Student: The target is NGG1p interacting factor NIF3, or possibly one domain of it: MYSLVFYVPETHLEVVKDAVFAVGGGQIGDYEKCCWQTLGQGQFKPTANATPFIGEAGGDVESVDEYRVEMVLKSELKVQVVTALKSAHPYEEVAYHLISIET

The starting minibinder is: MSFEEKAEEFEYLLQEVKRAIRRLPLSREDRKAFEDQYYDAVYYFVRFMAEDDPDYERGYEAAMSAARELLRELERRQQ

The predicted pose of the binder on its target:
Amino acid sequence: MYSLVFYVPETHLEVVKDAVFAVGGGQIGDYEKCCWQTLGQGQFKPTANATPFIGEAGGDVESVDEYRVEMVLKSELKVQVVTALKSAHPYEEVAYHLISIET
Amino acid sequence: MSFEEKAEEFEYLLQEVKRAIRRLPLSREDRKAFEDQYYDAVYYFVRFMAEDDPDYERGYEAAMSAARELLRELERRQQ
């Protein structure tokens, strides 16, 4: 099993969740579309080589409201789930990570 | 072509479309219209990956064709 965490702006929260759920992310027994989400603030500073969605290359630190979304997925679904996440996400560089877990 | 190779090719194409929509000087209305078409292509891609279509090879080909056509239209807007 993996725990997936990703960060997404509110404008794309539901479309990204829906894409990840459709390929089997967030399944726990007989329940689907299982996740936890928390509104918070993220930050980043685009380097000179960035093509940022928000801010400018080489610009100042940006602070943005975004959701931290957490769910579990079966290990065999890793490719499908990560690919769905990246395709639906508005950013070119998607902030996410997977942690191997036992349940 | 393996499932993983097909997924990678489609993902690459979708990333090119996403980049083009972001980089072109589009009106708000045009950007919305292209984004809607992009998410239609994402829908087909997600269905392909879910393998919930009994004829997933046909689904893949349709999704790739839609994404390529979208990219061609965006490329025309660059001129």

Tutor: Every structure and outcome here is computed by a prediction model, and none is measured in an assay.

Student: In the first round, what happens to predicted binding if we go with M49L?

Tutor: It improves, so Leu49 enters the working design. On the binder's second helix, it packs against the target's Val23, Thr83 and Ala84, just as methionine does. The partners are unchanged, but a branched, less flexible side chain may fit this largely nonpolar patch better.

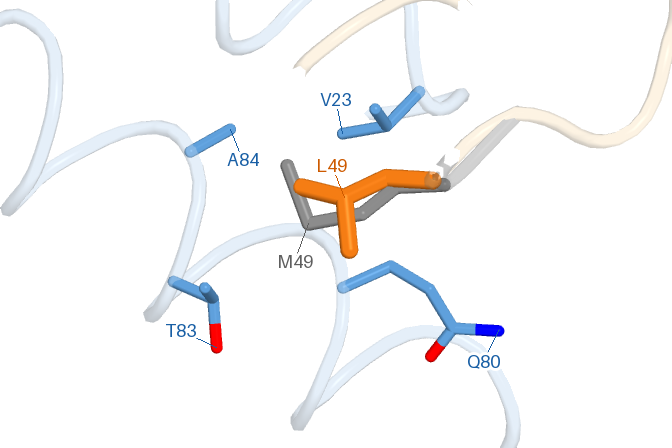
M49L beside target Val23, Gln80, Thr83 and Ala84, with the old side chain gray, the new one orange and target residues blue. Dashes in these pictures mark polar contacts in a single prediction; some don't hold up in repeat predictions, and the text doesn't count them.

Student: Is the Q15W variant predicted to bind worse than the working design?

Tutor: No, they're comparable, and Gln15 stays. From the first helix, glutamine only grazes the target's Lys86 and Ser87, while tryptophan grazes Glu92 instead. The big ring apparently finds little to bury itself against.

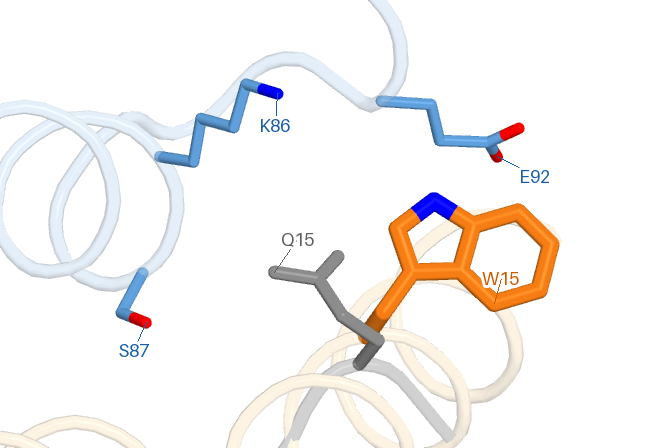
Q15W with target Lys86, Ser87 and Glu92.

Student: Would Y38E tighten or loosen the modelled grip?

Tutor: Loosen it, so we keep Tyr38. This second-helix residue hydrogen-bonds to the backbone of target Ser87, which glutamate hardly reaches. Nearby, binder Lys18 trades its backbone bonds to target Lys86 and Tyr91 for one to Ser87, and binder Arg23 loses a salt bridge to target Glu92. A negative charge near backbone carbonyls may be unwelcome.

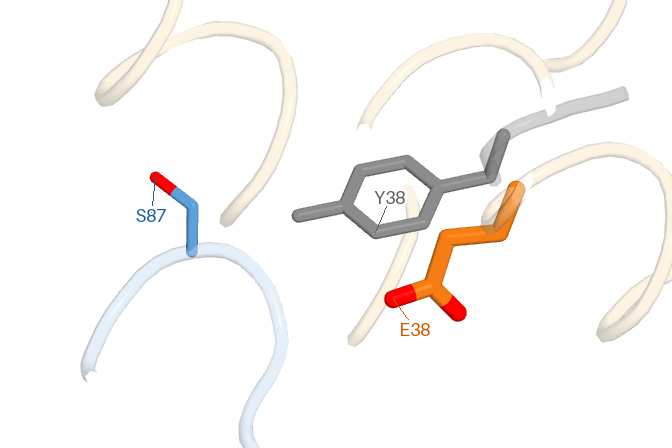
Y38E next to target Ser87.

Student: Would swapping in L14F improve our hit in the predictions?

Tutor: No, it's a setback, and we drop it. Leu14, on the first helix, just brushes target Ser87, whereas phenylalanine packs against it. The extra contact doesn't explain the loss, though the ring might crowd its neighbors.

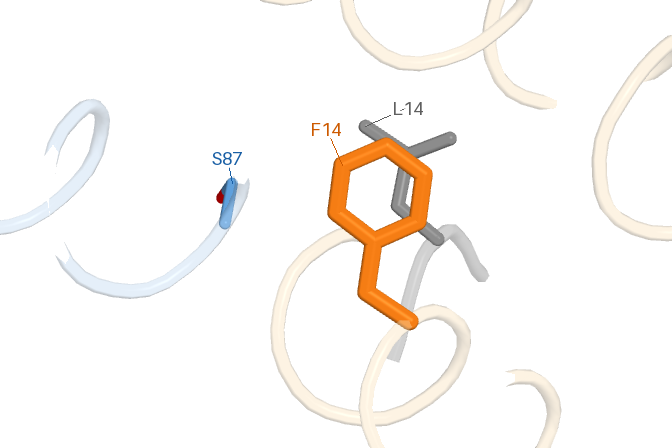
L14F next to target Ser87.

Student: What does F45Y do to predicted binding?

Tutor: It gets much weaker, so Phe45 stays. Both rings pack from the second helix onto the target's Thr83 and Ser87. Tyrosine adds only a hydroxyl, so my inference is that this group lacks room or is buried without a hydrogen-bonding partner.

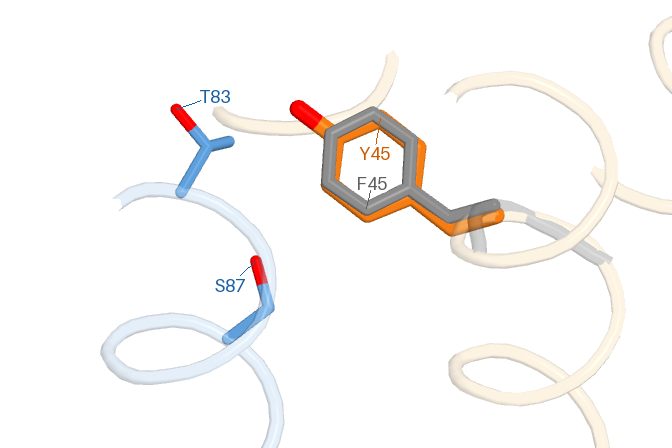
F45Y with target Thr83 and Ser87.

Student: Is R22W expected to bind worse than the working design?

Tutor: No, about the same, and we keep Arg22. Arginine and tryptophan both rest against target Phe53 from the first helix. Either offers a flat group suited to an aromatic partner, which may make them interchangeable here.

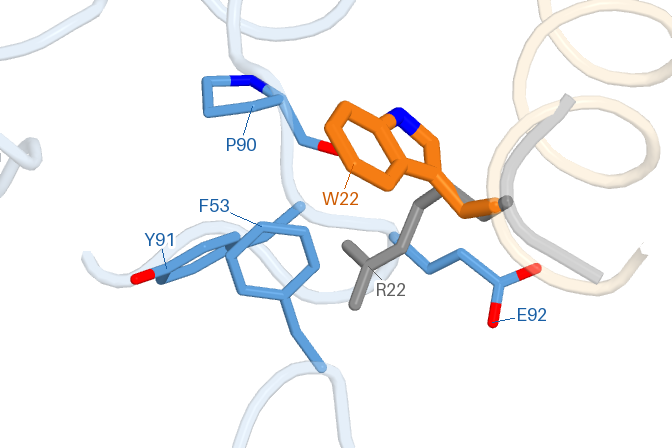
R22W with target Phe53, Pro90, Tyr91 and Glu92.

Student: Would E11L make the predicted hold tighter or looser?

Tutor: Tighter, and Leu11 is carried forward. Glutamate at this first-helix position packs only on target Thr83, while leucine also reaches Lys86 and Ser87. Binder Lys18 gains contact with target Pro90, though binder Arg23 loses its salt bridge to Glu92. Leucine probably covers this stretch of target helix without the cost of partly burying a charge.

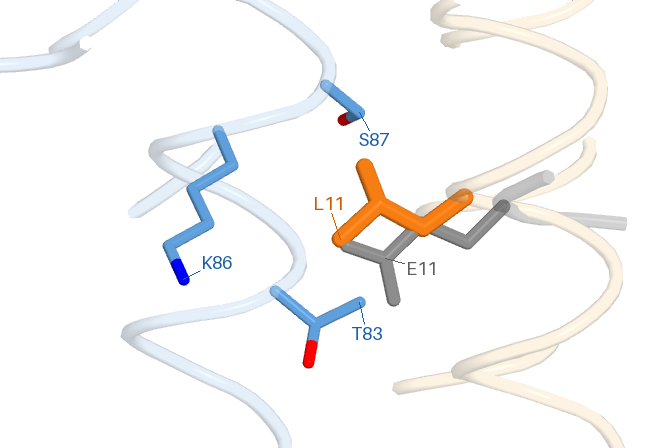
E11L with target Thr83, Lys86 and Ser87.

Student: Would moving to K32R give us a better predicted binder?

Tutor: It's a lateral change, which we leave out. Neither side chain makes lasting contact with the target from this spot on the second helix, and the positive charge is preserved.

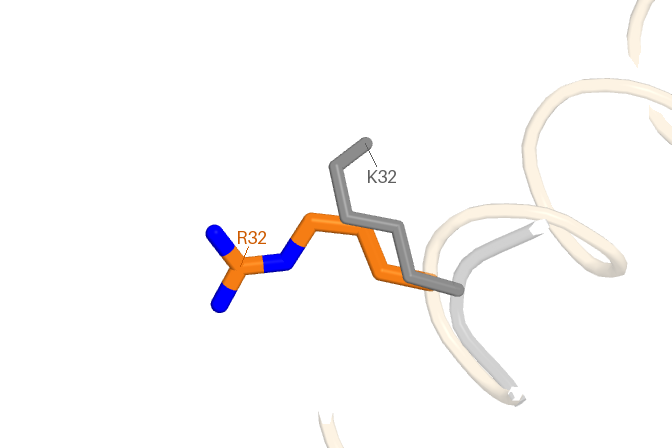
K32R, with no target residue close enough to draw.

Student: What happens in the model if we combine K18M, V42A and L49V?

Tutor: Predicted binding gets far weaker, and all are discarded. In the working design, Lys18 hydrogen-bonds to the backbone of target Lys86, His89 and Tyr91, Val42 packs on Ser87 and Ala88, and Leu49 covers Val23, Thr83 and Ala84. The variant can't be placed on the target with confidence. Methionine cannot make lysine's bonds and the other two side chains shrink, but we can't apportion the blame.

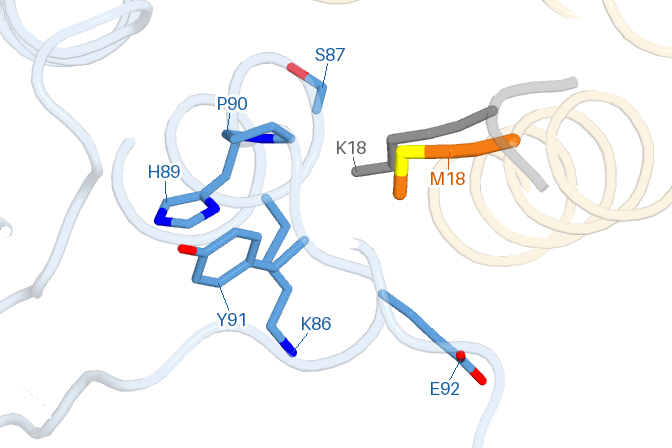
K18M, one of the combined substitutions, with target Lys86, Ser87, His89, Pro90, Tyr91 and Glu92.

Student: Does E16R come out worse at binding than the working design?

Tutor: No, the predictions are comparable, so Glu16 remains. This first-helix position has no steady partner on the target with either residue, which probably explains why even a charge reversal matters so little.

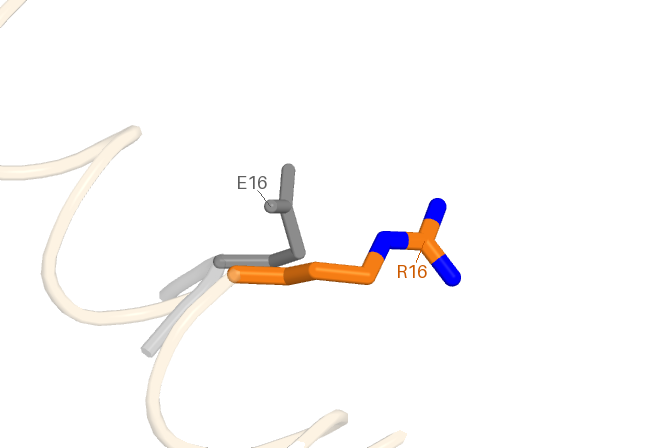
E16R, with no target residue within drawing range.

Student: Would V42M tighten or loosen the computed grip?

Tutor: Loosen it greatly, so Val42 stays. Methionine still packs from the second helix on target Ser87 and Ala88. However, binder Lys18 loses its contact with Pro90 and its bond to Tyr91, and binder Tyr39 comes away from His12. That suggests a tight space, where a longer side chain disturbs how its neighbors sit on the target.

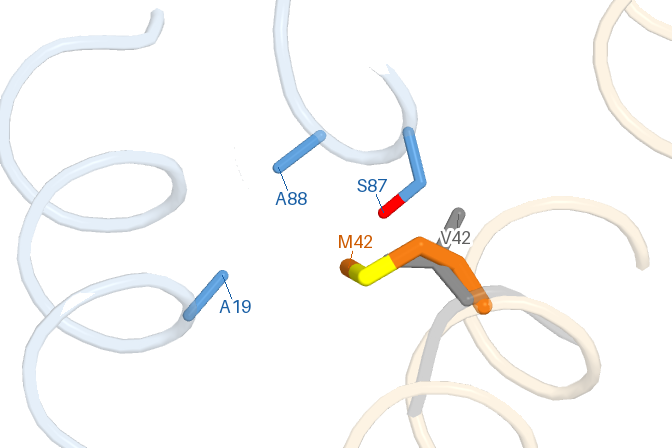
V42M with target Ala19, Ser87 and Ala88.

Student: Would switching to F45G improve our predicted hit?

Tutor: It's a sideways move, so we retain Phe45. Glycine gives up the ring's packing on target Thr83 and Ser87, and binder Leu11 loses those partners too. Meanwhile, binder Phe3, Ala7 and Leu14 pick up target Val79, Thr83 and Ser87, respectively. The binder seems to resettle and compensate, so the model tolerates removing this ring better than adding a hydroxyl to it.

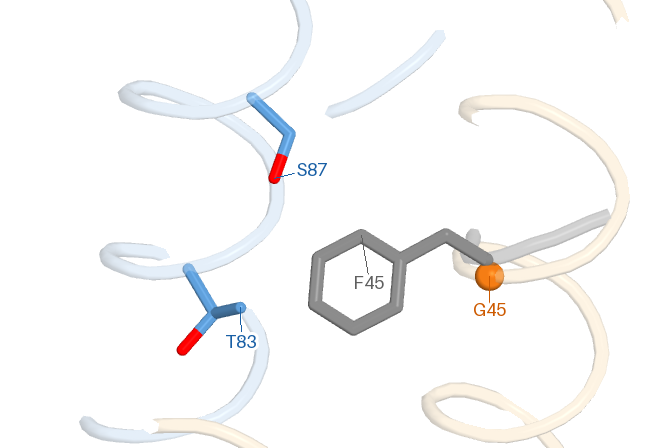
F45G with target Thr83 and Ser87.

Student: How does predicted binding respond to K18Y?

Tutor: It weakens sharply, and we keep Lys18. Tyrosine still packs on target Pro90 from the first helix, but the backbone hydrogen bonds to Lys86, His89 and Tyr91 vanish. Binder Tyr39 also loses target His12, while binder Leu49 gains Gln80. Lysine's charged tip probably suits the carbonyls where the target helix turns into a loop, and a rigid ring cannot copy that.

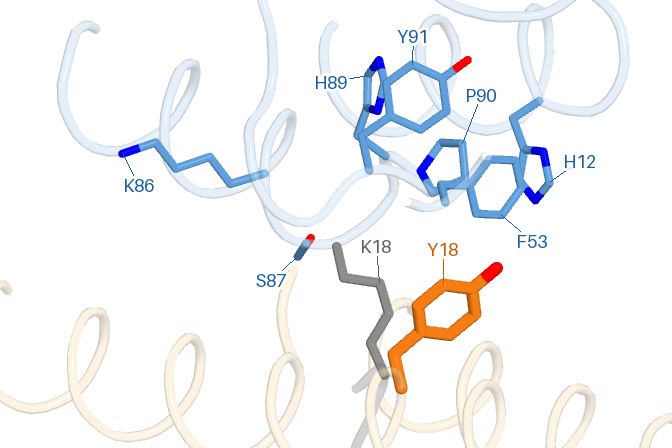
K18Y with target His12, Phe53, Lys86, Ser87, His89, Pro90 and Tyr91.

Student: Is a variant with Y56P, E61Q and R72A a worse binder in the model?

Tutor: No, it's on a par, and none is adopted. These positions lie on the third helix, without stable target contacts before or after. That says little about whether the real protein would fold as well.

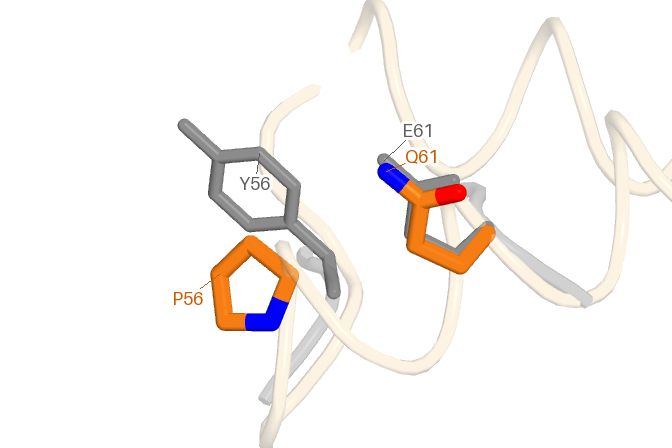
Y56P and E61Q, with no target residue near enough to show.

Student: Should we expect Y38L to tighten or loosen the grip?

Tutor: Neither, likely, so Tyr38 stays. Leucine loses the hydrogen bond to target Ser87, but binder Leu14 and Lys18 both engage that serine, with Lys18 letting go of Pro90 and Tyr91. Tyrosine's bond thus looks dispensable, and the earlier glutamate result may owe more to the added charge.

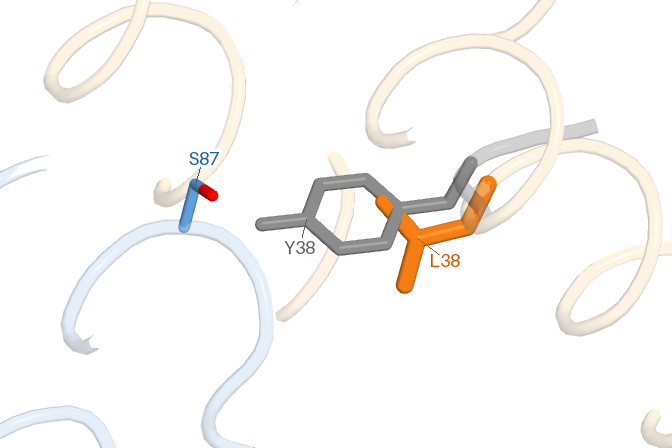
Y38L next to target Ser87.

Student: Would trading the working design for the Y39I variant improve the prediction?

Tutor: No, it's a large setback, and we reject it. From the second helix, Tyr39 packs on the target's His12, Val15 and Ala88 and hydrogen-bonds to the Ala88 backbone. Isoleucine only skims Val15. It seems too short to span this site, and it has no hydroxyl to offer.

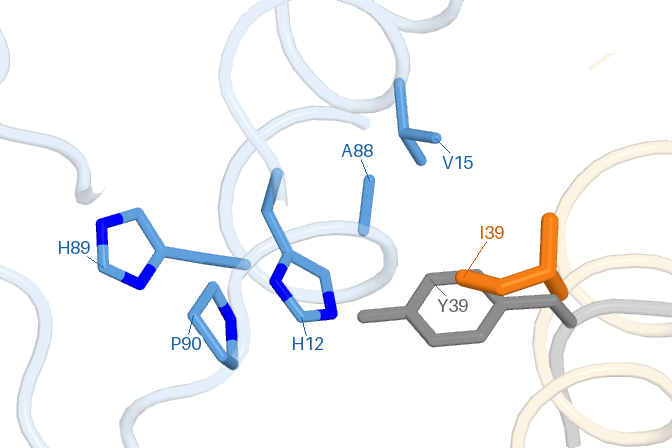
Y39I with target His12, Val15, Ala88, His89 and Pro90.

Student: What happens to modelled binding with L11M, L14V and Y39F together?

Tutor: It gets weaker, so none is kept. Met11 retains leucine's target partners, while Val14 loses a faint touch on Ser87. Phe39 preserves the ring's packing but not the hydrogen bond to target Ala88, and binder Lys18 slips off Pro90. The missing hydroxyl is a plausible cause, though this round doesn't isolate it.

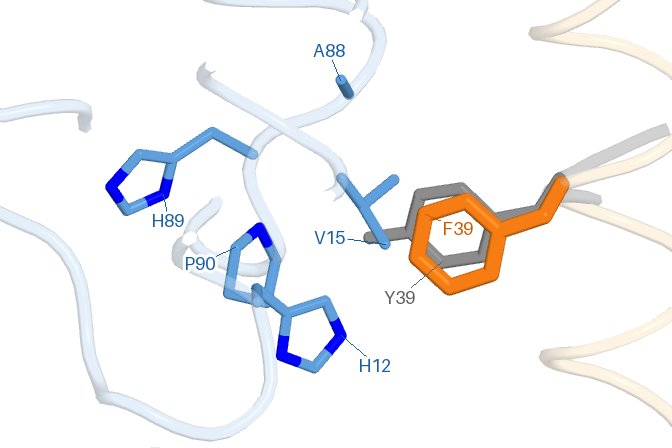
Y39F, one of the combined substitutions, with target His12, Val15, Ala88, His89 and Pro90.

Student: Is the variant with F3I, A7V and V46A predicted to bind worse?

Tutor: Yes, much worse, and the working design stands. On the first helix, Ile3 loses phenylalanine's contact with target Gln80, while Val7 packs on Thr83, which alanine only brushes. On the second, Ala46 gives up valine's packing on target Ala19 and merely grazes Val23. Binder Lys18 also loses Pro90 and Tyr91. Lost packing may be responsible, but no single substitution can be singled out.

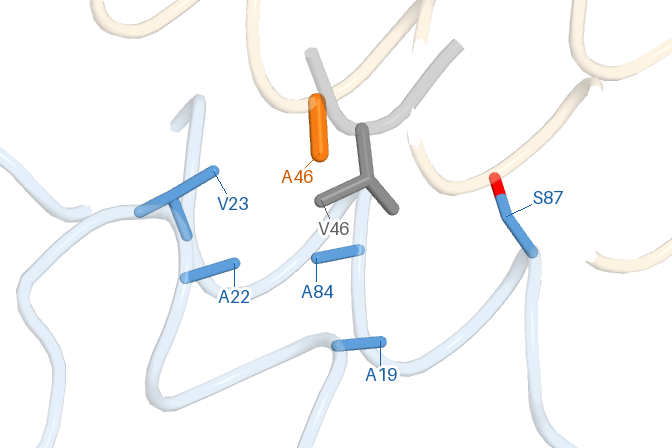
V46A, one of the combined substitutions, with target Ala19, Ala22, Val23, Ala84 and Ser87.

Student: Would E29R, V46I and E61Q together tighten or loosen the predicted grip?

Tutor: Tighten it, and all are carried forward. Ile46 keeps valine's contact with target Ala19 and extends to Ala84, although binder Lys18 no longer packs on Pro90. Positions 29 and 61, on the second and third helices, have no regular target contact either way. Fuller packing by isoleucine is a tempting explanation, but the binder also becomes less negative, and these effects aren't separated.

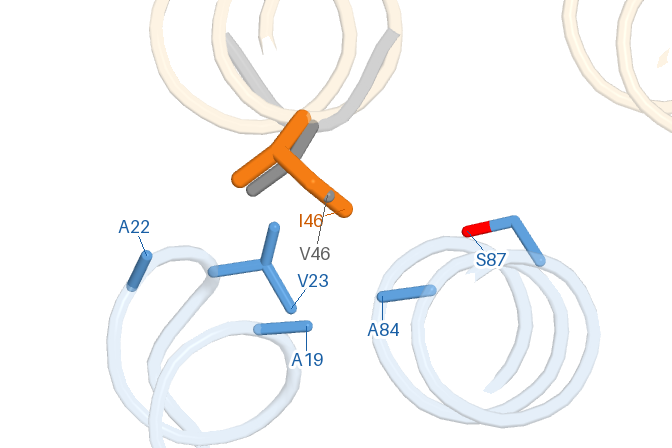
V46I, one of the combined substitutions, with target Ala19, Ala22, Val23, Ala84 and Ser87.

Student: Which design is the best overall?

Tutor: That last one, which carries E11L, E29R, V46I, M49L and E61Q. It has a confidently modelled interface and is predicted to bind far better than the start. Its sequence is: MSFEEKAEEFLYLLQEVKRAIRRLPLSRRDRKAFEDQYYDAVYYFIRFLAEDDPDYERGYQAAMSAARELLRELERRQQ

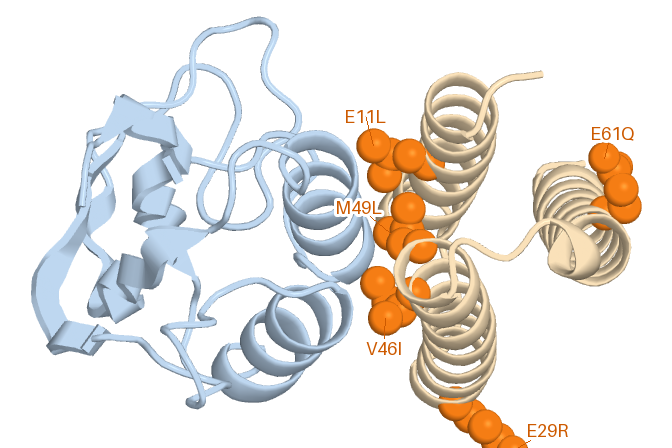
The final complex, with the target pale blue, the binder pale orange and the side chains that differ from the start as orange spheres.

Student: So what does this target want from a binder?

Tutor: The predictions favor well-fitted nonpolar side chains against its helices. That means leucine at binder position 11 along target Thr83, Lys86 and Ser87, a compact valine at 42 against Ser87 and Ala88, and leucine at 49 over Val23 and Ala84. Isoleucine at 46, reaching Ala19 and Ala84, is supported only as part of a combination.

They also favor polar groups that reach the target's backbone: binder Lys18 bonding to Lys86, His89 and Tyr91, and binder Tyr39 bonding to Ala88 while its ring packs on Val15. In the final model, binder Arg19 and Arg23 form salt bridges with target Glu92, though neither is tested by substitution.

The predictions argue against extra bulk at binder positions 14 and 42, glutamate at 38, tyrosine at 18 or 45, and isoleucine at 39. The substitutions tried at 15, 16, 22 and 32 make little computed difference, so those positions look more forgiving.